A phenylalanine sits on one helix of this Sel1 repeat family protein, with a histidine beside it and an arginine one turn away, offering a greasy ring in polar company. It was part of the site targeted by an 86-residue helical minibinder. Nothing was measured in a lab: all structures and outcomes here were computed.

Target sequence: MKFRSVSPSVTSSPSSVTESKRFSLRVAMWLLDSPRLGDNRNVKHFAGRLLKQPAREGVVAAQSRLGQLMCRECGNARDRRIGHDLLRQAARAGDRQAQRELGQIED

Starting binder: MERELRRVKRQLRRVKRQMYREFRRSGAVSPELLEEFRRLWMEFAMLLIMFLAAGGGPSAGEYESFAIDAMELYFRLRAESARARA

In silico complex, binder last:
Amino acid sequence: MKFRSVSPSVTSSPSSVTESKRFSLRVAMWLLDSPRLGDNRNVKHFAGRLLKQPAREGVVAAQSRLGQLMCRECGNARDRRIGHDLLRQAARAGDRQAQRELGQIED
Amino acid sequence: MERELRRVKRQLRRVKRQMYREFRRSGAVSPELLEEFRRLWMEFAMLLIMFLAAGGGPSAGEYESFAIDAMELYFRLRAESARARA
Repeated sequence: MKFRSVSPSVTSSPSSVTESKRFSLRVAMWLLDSPRLGDNRNVKHFAGRLLKQPAREGVVAAQSRLGQLMCRECGNARDRRIGHDLLRQAARAGDRQAQRELGQIED
Repeated sequence: MERELRRVKRQLRRVKRQMYREFRRSGAVSPELLEEFRRLWMEFAMLLIMFLAAGGGPSAGEYESFAIDAMELYFRLRAESARARA
């Protein structure tokens, strides 16, 4: 029961309401956090596609995770640049993971 | 495994069309149909993930695009349905 149906973490924060509206975002995060599936190249590609629209809509977690994927999995400078911009957007919104990733890249 | 992907894709497409028809007729999609879509989308996504993990195939991009497009329509119709009820 990984879905939000009878989640024990009930309505204590605004982000939980936003996450419940986007089960595809939850699937993408679950895939990328999976120790078995998250390292698979084809699976990462699909997860990235699931993240694109939420990232465009300003969902900070999606911007952070997609940015990390594009910087790490980049095949070209264009993807690396887009990923870097997404990480900047997420970091400005306070995302700690994006802040850490930018620190590593800019060092 | 690709046979199962195509079977579930047809079912999901059918539900997608039905959601759109209900929305056009009444401005809302029933909660039962929305839940049926969620269930079928999750089934399709899990089959697709297994297909991709096994190496995928020439149709992998098509299945991915279908899943993305169907999901986006679902959220659009769900949001519009909530607004119509308000």

In the starting model, the binder's second and third helices lay against the target. Binder Leu48, Ile49, Leu52 and Ala67 gathered around that phenylalanine, Phe46, while binder Glu64, Ser65 and Ile68 met the arginine, Arg49. Another binder cluster, including Trp41, Met42 and Phe75, surrounded target Phe23.

## Trial 1: Glu64Arg

Binder Glu64, on the third helix, hydrogen-bonded to target His45, leaned on Phe46 and formed a salt bridge with Arg49. Built into the starting design, Glu64Arg greatly loosened predicted binding. The variant could not be placed reliably on the target, so its contacts were unknown, but repulsion between the two arginines was a plausible cause. The change was dropped.

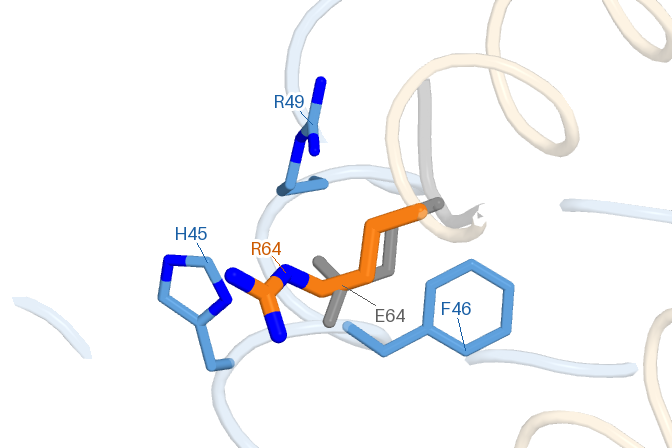
Glu64Arg overlaid on the earlier pose near target His45, Phe46 and Arg49, with the old side chain gray, the new one orange and target residues blue. In every panel, a dashed line is a polar contact in that particular model; some don't hold up in repeat predictions, and the text doesn't count them.

## Trial 2: Glu64Gln

The same glutamate, the partner of target His45 and Arg49, became a neutral amide of similar size. With Glu64Gln, predicted binding improved over the starting design.

Gln64 still rested against Phe46 and Arg49, without the hydrogen bond or salt bridge. The binder also shifted: its Met71 reached target Phe23 and its Phe75 reached Glu19 and Ser20, while its Arg38 and Trp41 gave up contacts. The new seating may have outweighed the lost polar bonds. This became the working design.

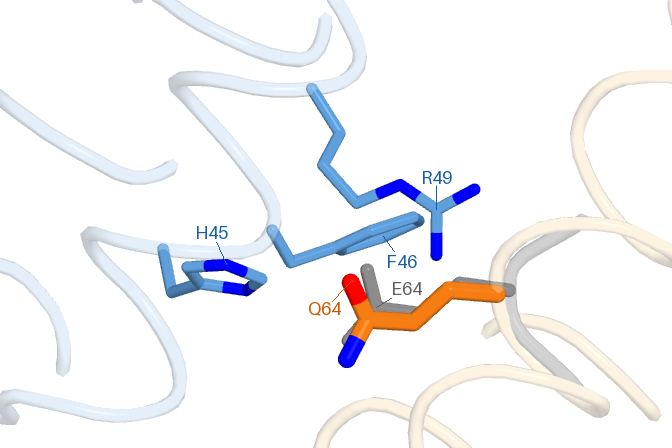
Glu64Gln beside target His45, Phe46 and Arg49, with the old binder overlaid on the new pose.

## Trial 3: Glu72Tyr

Two turns along the third helix, binder Glu72 only grazed target Ser20. For the Glu72Tyr variant, binding was predicted to improve. The tyrosine lay against both Ser20 and Gln53, so its broad ring probably bridged two target helices in a way the glutamate had not. The change joined Glu64Gln in the working design.

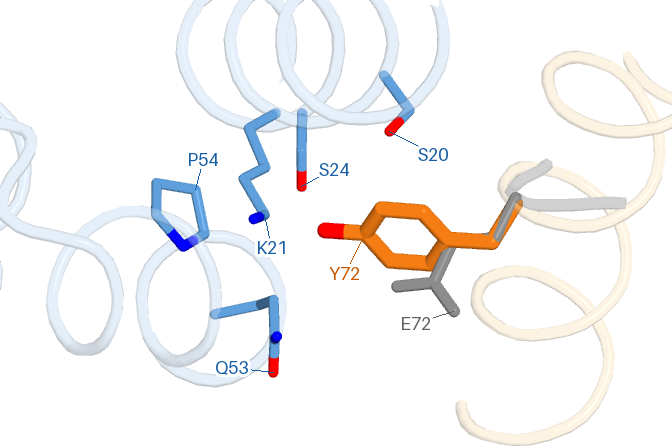
Glu72Tyr among target Ser20, Lys21, Ser24, Gln53 and Pro54.

## Trial 4: Gly61Glu

Binder Gly61, early in the third helix, made a backbone hydrogen bond to target Arg49. The computed effect of Gly61Glu on binding was neutral. The glutamate kept that bond and added a salt bridge to Arg49 and a hydrogen bond to His45. Pulling charged groups out of water has a cost, which may have cancelled the gain. Gly61 stayed.

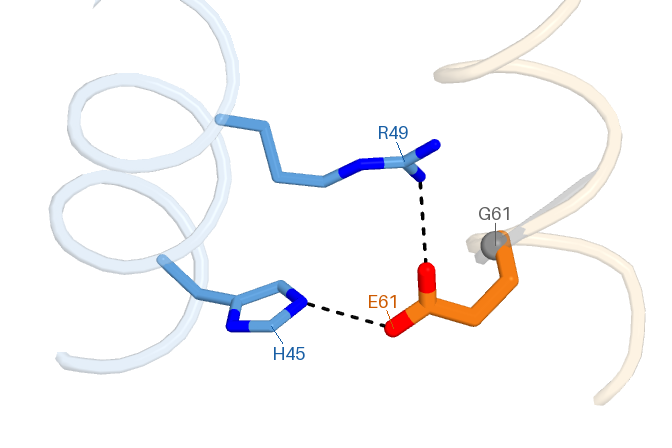
Gly61Glu next to target His45 and Arg49.

## Trial 5: Glu36Arg

Binder Glu36, on the second helix, had no lasting contact with the target. Introduced into the working design, Glu36Arg preserved predicted binding. The arginine found no partner either, which probably explained why a full charge reversal mattered so little. It was not kept.

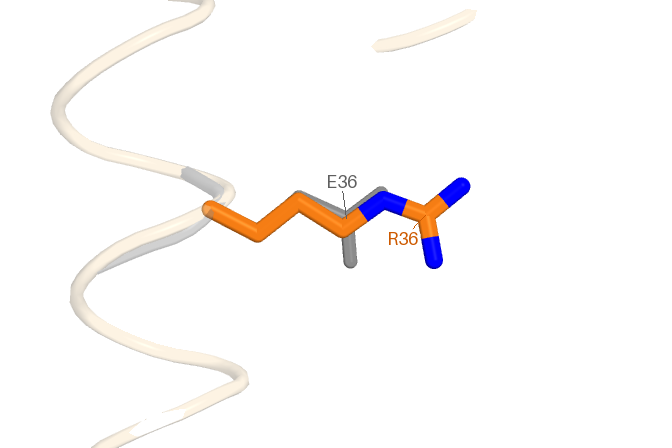
Glu36Arg with the old binder overlaid on the new pose and no target residue close enough to draw.

## Trial 6: Ala79Lys

Late in the third helix, binder Ala79 touched target Ser16. With Ala79Lys, modelled binding held steady against the working design. Lysine touched the same serine, while binder Ile68 lost contact with target Leu50. The longer side chain seemed to add nothing at this edge of the site, and alanine remained.

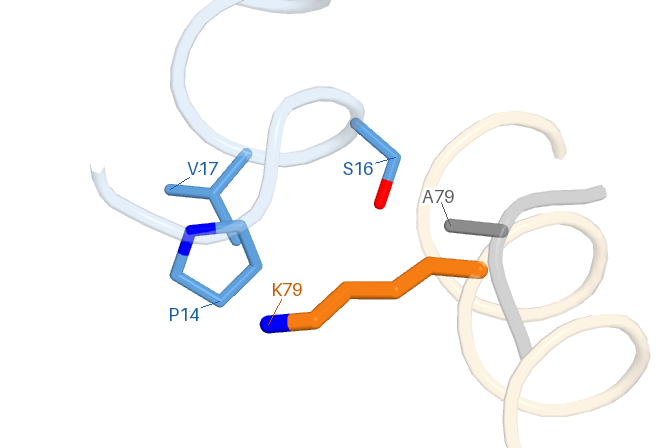
Ala79Lys near target Pro14, Ser16 and Val17.

## Trial 7: Phe75Gly

Binder Phe75, on the third helix, spread its ring across target Glu19, Ser20 and Phe23. For the Phe75Gly variant, binding was predicted to deteriorate. Glycine only brushed Ser16 and Ser20. Losing the ring probably left that patch uncovered, and glycine's flexibility may also have softened the helix. The working design kept Phe75.

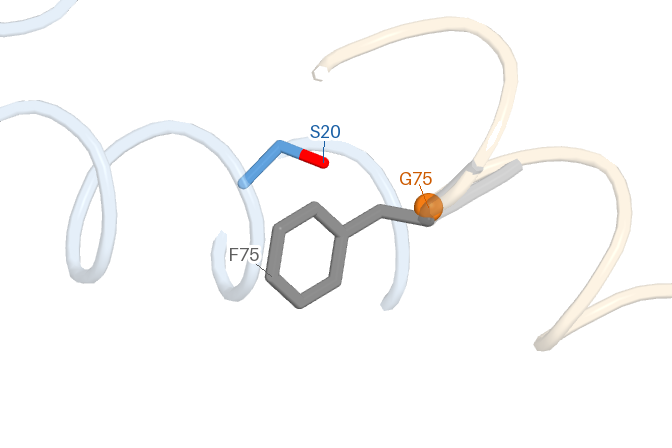
Phe75Gly near target Ser20, with the old binder overlaid on the new pose.

## Trial 8: Ile49Met

On the second helix, binder Ile49 nestled against target Leu31 and Leu37. The predicted effect of Ile49Met on binding was negative. Methionine kept Leu31 but traded Leu37 for Phe46, and binder Ile68 parted from target Leu50. Both side chains are hydrophobic, so the compact, branched isoleucine probably just fitted the leucine pair better. It was retained.

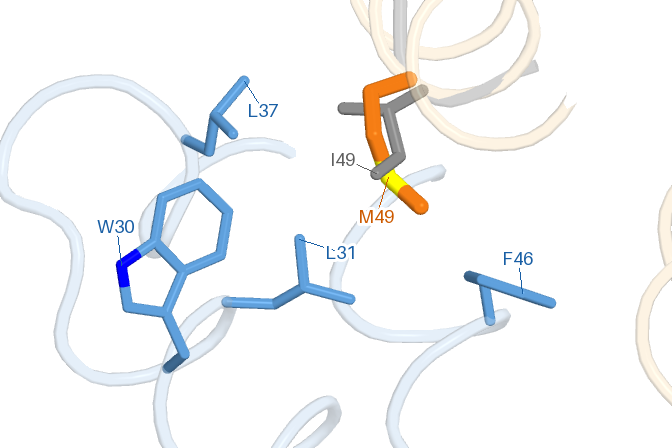
Ile49Met among target Trp30, Leu31, Leu37 and Phe46.

## Trial 9: Phe75Val

Here a small hydrophobic side chain replaced the binder ring covering target Glu19, Ser20 and Phe23. Placed in the working design, Phe75Val sharply loosened predicted binding and was discarded. Valine reached only Ser20, suggesting that greasiness without reach was not enough. The contacts did not explain why it fared worse than glycine.

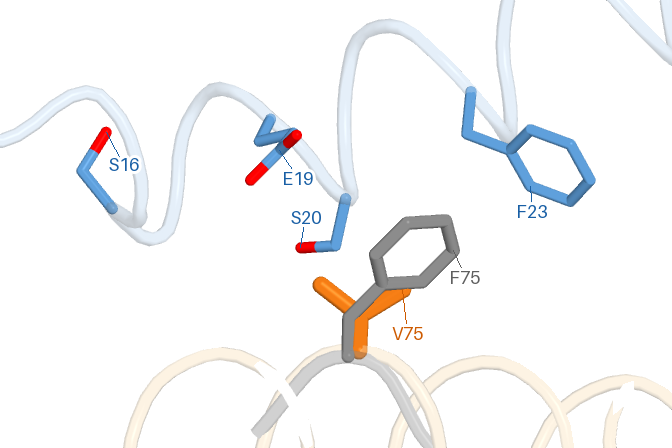
Phe75Val beside target Ser16, Glu19, Ser20 and Phe23.

## Trial 10: Leu52Glu

Binder Leu52, near the end of the second helix, pressed against target Asn42 and Phe46 and made a backbone hydrogen bond to Asn42. With Leu52Glu, predicted binding fell far below that of the working design. No trustworthy arrangement of the complex emerged. Putting a charge against the Phe46 ring would likely be costly, though there were no contacts to confirm it. Leucine stayed.

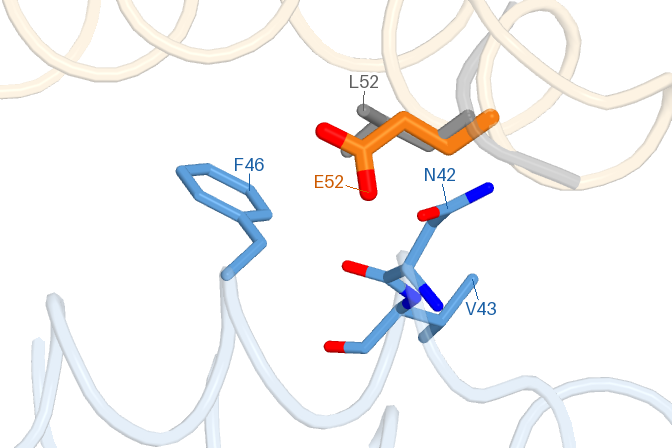
Leu52Glu overlaid on the earlier pose near target Asn42, Val43 and Phe46.

## Trial 11: Met71His

In the middle of the third helix, binder Met71 lay against target Phe23 and Ser24. For the Met71His variant, binding was expected to deteriorate severely. Histidine still touched Phe23 and hydrogen-bonded to Ser24, while binder Ile68 lost target Leu50. A rigid, polar ring was apparently a poor substitute for a pliable nonpolar chain, even with a new bond. The change was rejected.

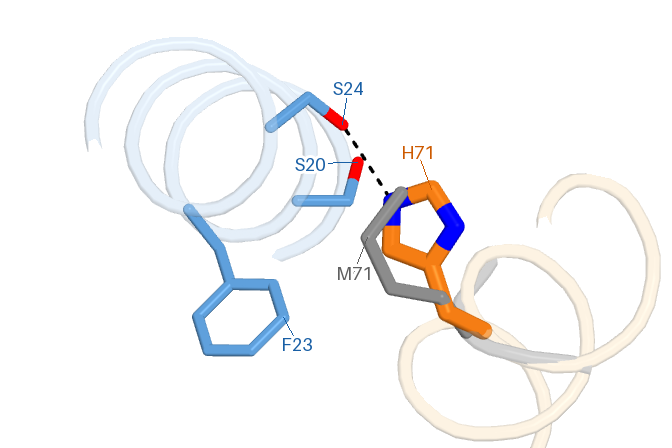
Met71His facing target Ser20, Phe23 and Ser24.

## Trial 12: Gln64Trp

Binder Gln64 rested on target Phe46 and Arg49. The modelled effect of Gln64Trp on binding was negative. Tryptophan kept both contacts and added His45, but binder Gly61 and Ser65 lost their hydrogen bonds to Arg49. The bulky ring may have nudged the arginine away from those partners, and glutamine kept its place.

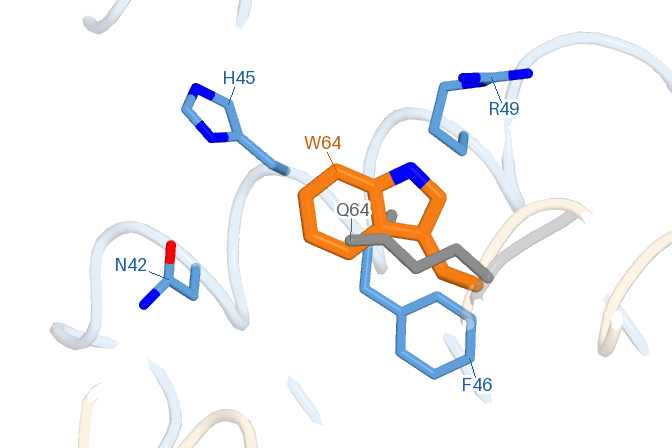
Gln64Trp among target Asn42, His45, Phe46 and Arg49.

## Trial 13: Tyr72Ser

Binder Tyr72 spanned target Ser20 and Gln53. Engineered into the working design, Tyr72Ser loosened predicted binding. Serine scarcely reached Ser20 and missed Gln53. It has a hydroxyl too, so tyrosine's advantage probably lay in its length and ring surface. Tyr72 remained.

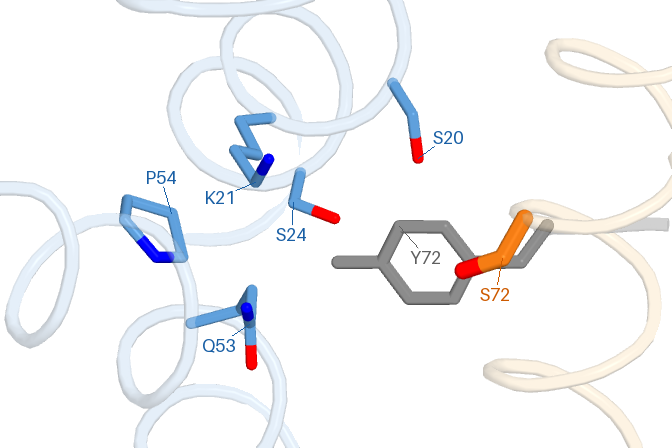
Tyr72Ser near target Ser20, Lys21, Ser24, Gln53 and Pro54.

## Trial 14: Phe75Asp

This trial put a short acid where binder Phe75 met target Glu19, Ser20 and Phe23. With Phe75Asp, computed binding deteriorated steeply relative to the working design, and the change was dropped.

Aspartate hydrogen-bonded to the backbone of Phe23, and the binder moved. It picked up hydrophobic contacts elsewhere, but its Gly61, Tyr72 and Arg78 lost their links to target Arg49, Ser20 and Glu19, respectively. The missing ring was the likely problem, perhaps compounded by a negative charge near Glu19.

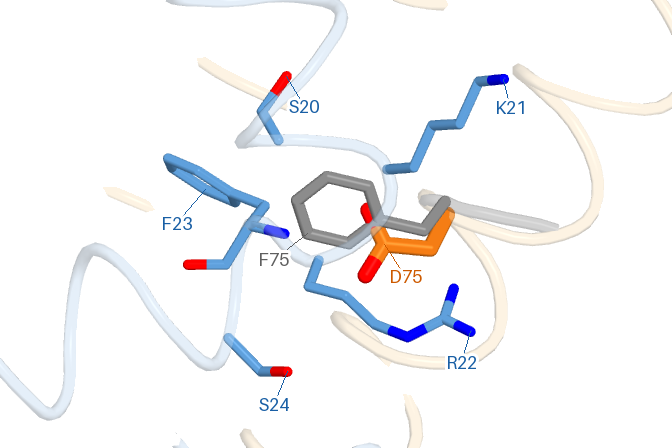
Phe75Asp beside target Ser20 through Ser24, with the old binder overlaid on the new pose.

## Trial 15: Gln64Pro

Proline replaced the binder glutamine lying against target Phe46 and Arg49. For the Gln64Pro variant, binding was predicted to weaken. Proline touched only Phe46. It was probably too short to reach Arg49, and with no backbone amide hydrogen it may have strained the helix. Gln64 was retained.

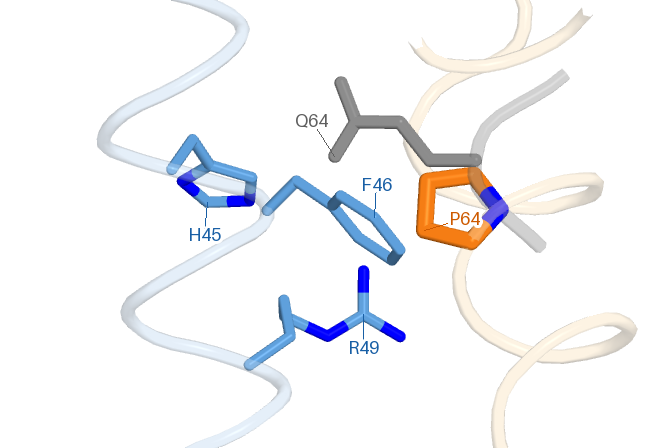
Gln64Pro next to target His45, Phe46 and Arg49.

## Trial 16: Phe75Asn

Binder Phe75, in contact with target Glu19, Ser20 and Phe23, became a small neutral amide. The predicted effect of Phe75Asn on binding was strongly negative, and it was not adopted.

Asparagine hydrogen-bonded to Ser20 and Gln53 but left Glu19 and Phe23. The binder's second helix gained contacts, while its Gly61 and Gln64 lost target Arg49 and its Met71 lost Phe23. Since asparagine is uncharged, the absent ring looked like the common cause at this position.

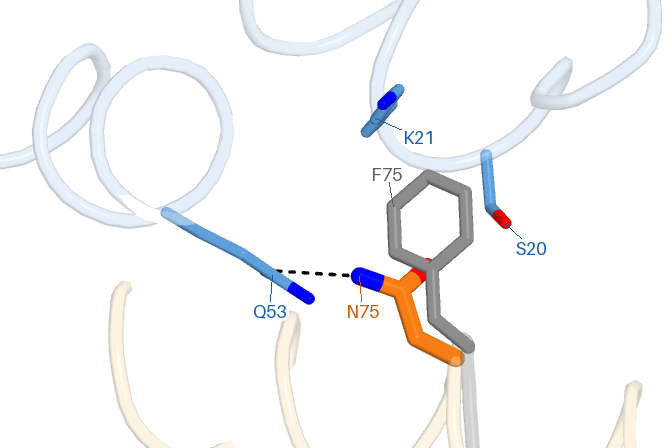
Phe75Asn near target Ser20, Lys21 and Gln53, with the old binder overlaid on the new pose.

## Trial 17: Tyr72Val

Valine took the place of the binder tyrosine bridging target Ser20 and Gln53. Built into the working design, Tyr72Val weakened modelled binding. Valine only skimmed Ser20, as glutamate and serine had, which again suggested that this position needed a large side chain to cross the gap. Tyrosine stayed.

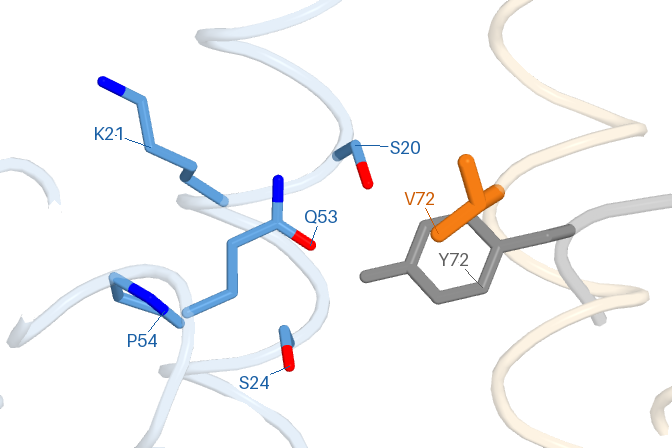
Tyr72Val among target Ser20, Lys21, Ser24, Gln53 and Pro54.

## The final design

The best design overall was Glu64Gln + Glu72Tyr. It was predicted to bind far better than the start, and its interface was modelled with confidence.

Final binder: MERELRRVKRQLRRVKRQMYREFRRSGAVSPELLEEFRRLWMEFAMLLIMFLAAGGGPSAGEYQSFAIDAMYLYFRLRAESARARA

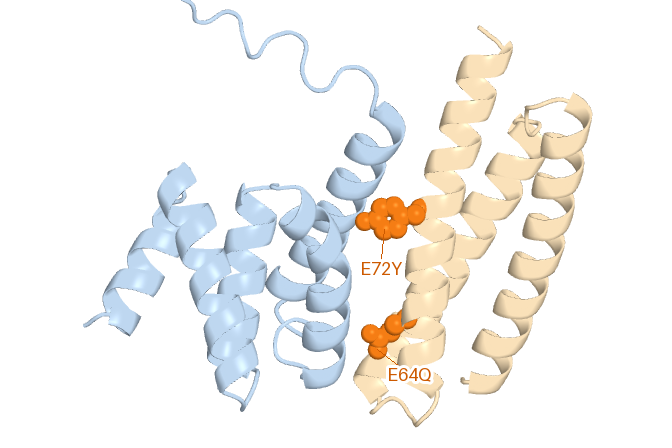
The final complex, with the target pale blue, the binder pale orange and the Glu64Gln + Glu72Tyr side chains as orange spheres.

## What this target wants

Around target Ser20 and Phe23, the predictions favored broad, largely nonpolar side chains on the binder: phenylalanine at 75, tyrosine at 72 reaching across to target Gln53, and flexible methionine at 71. Binder Trp41 on Phe23 and a salt bridge from binder Arg78 to Glu19 also served this patch, though neither was varied.

Around target Phe46, they favored leucine at binder position 52, with isoleucine at 49 against the nearby target leucines. Position 64 did best with neutral glutamine, which lay along target Arg49 while leaving it bonded to binder Gly61 and Ser65. Binder Leu48 and Ile68, both untested, added hydrophobic cover.

The predictions argued against smaller side chains at 72 or 75, histidine at 71, an acid at 52, methionine at 49, and arginine, tryptophan or proline at 64. Changes of charge at 36, 61 and 79 bought nothing. Overall they favored close, well-shaped packing, and new hydrogen bonds did not make up for losing it.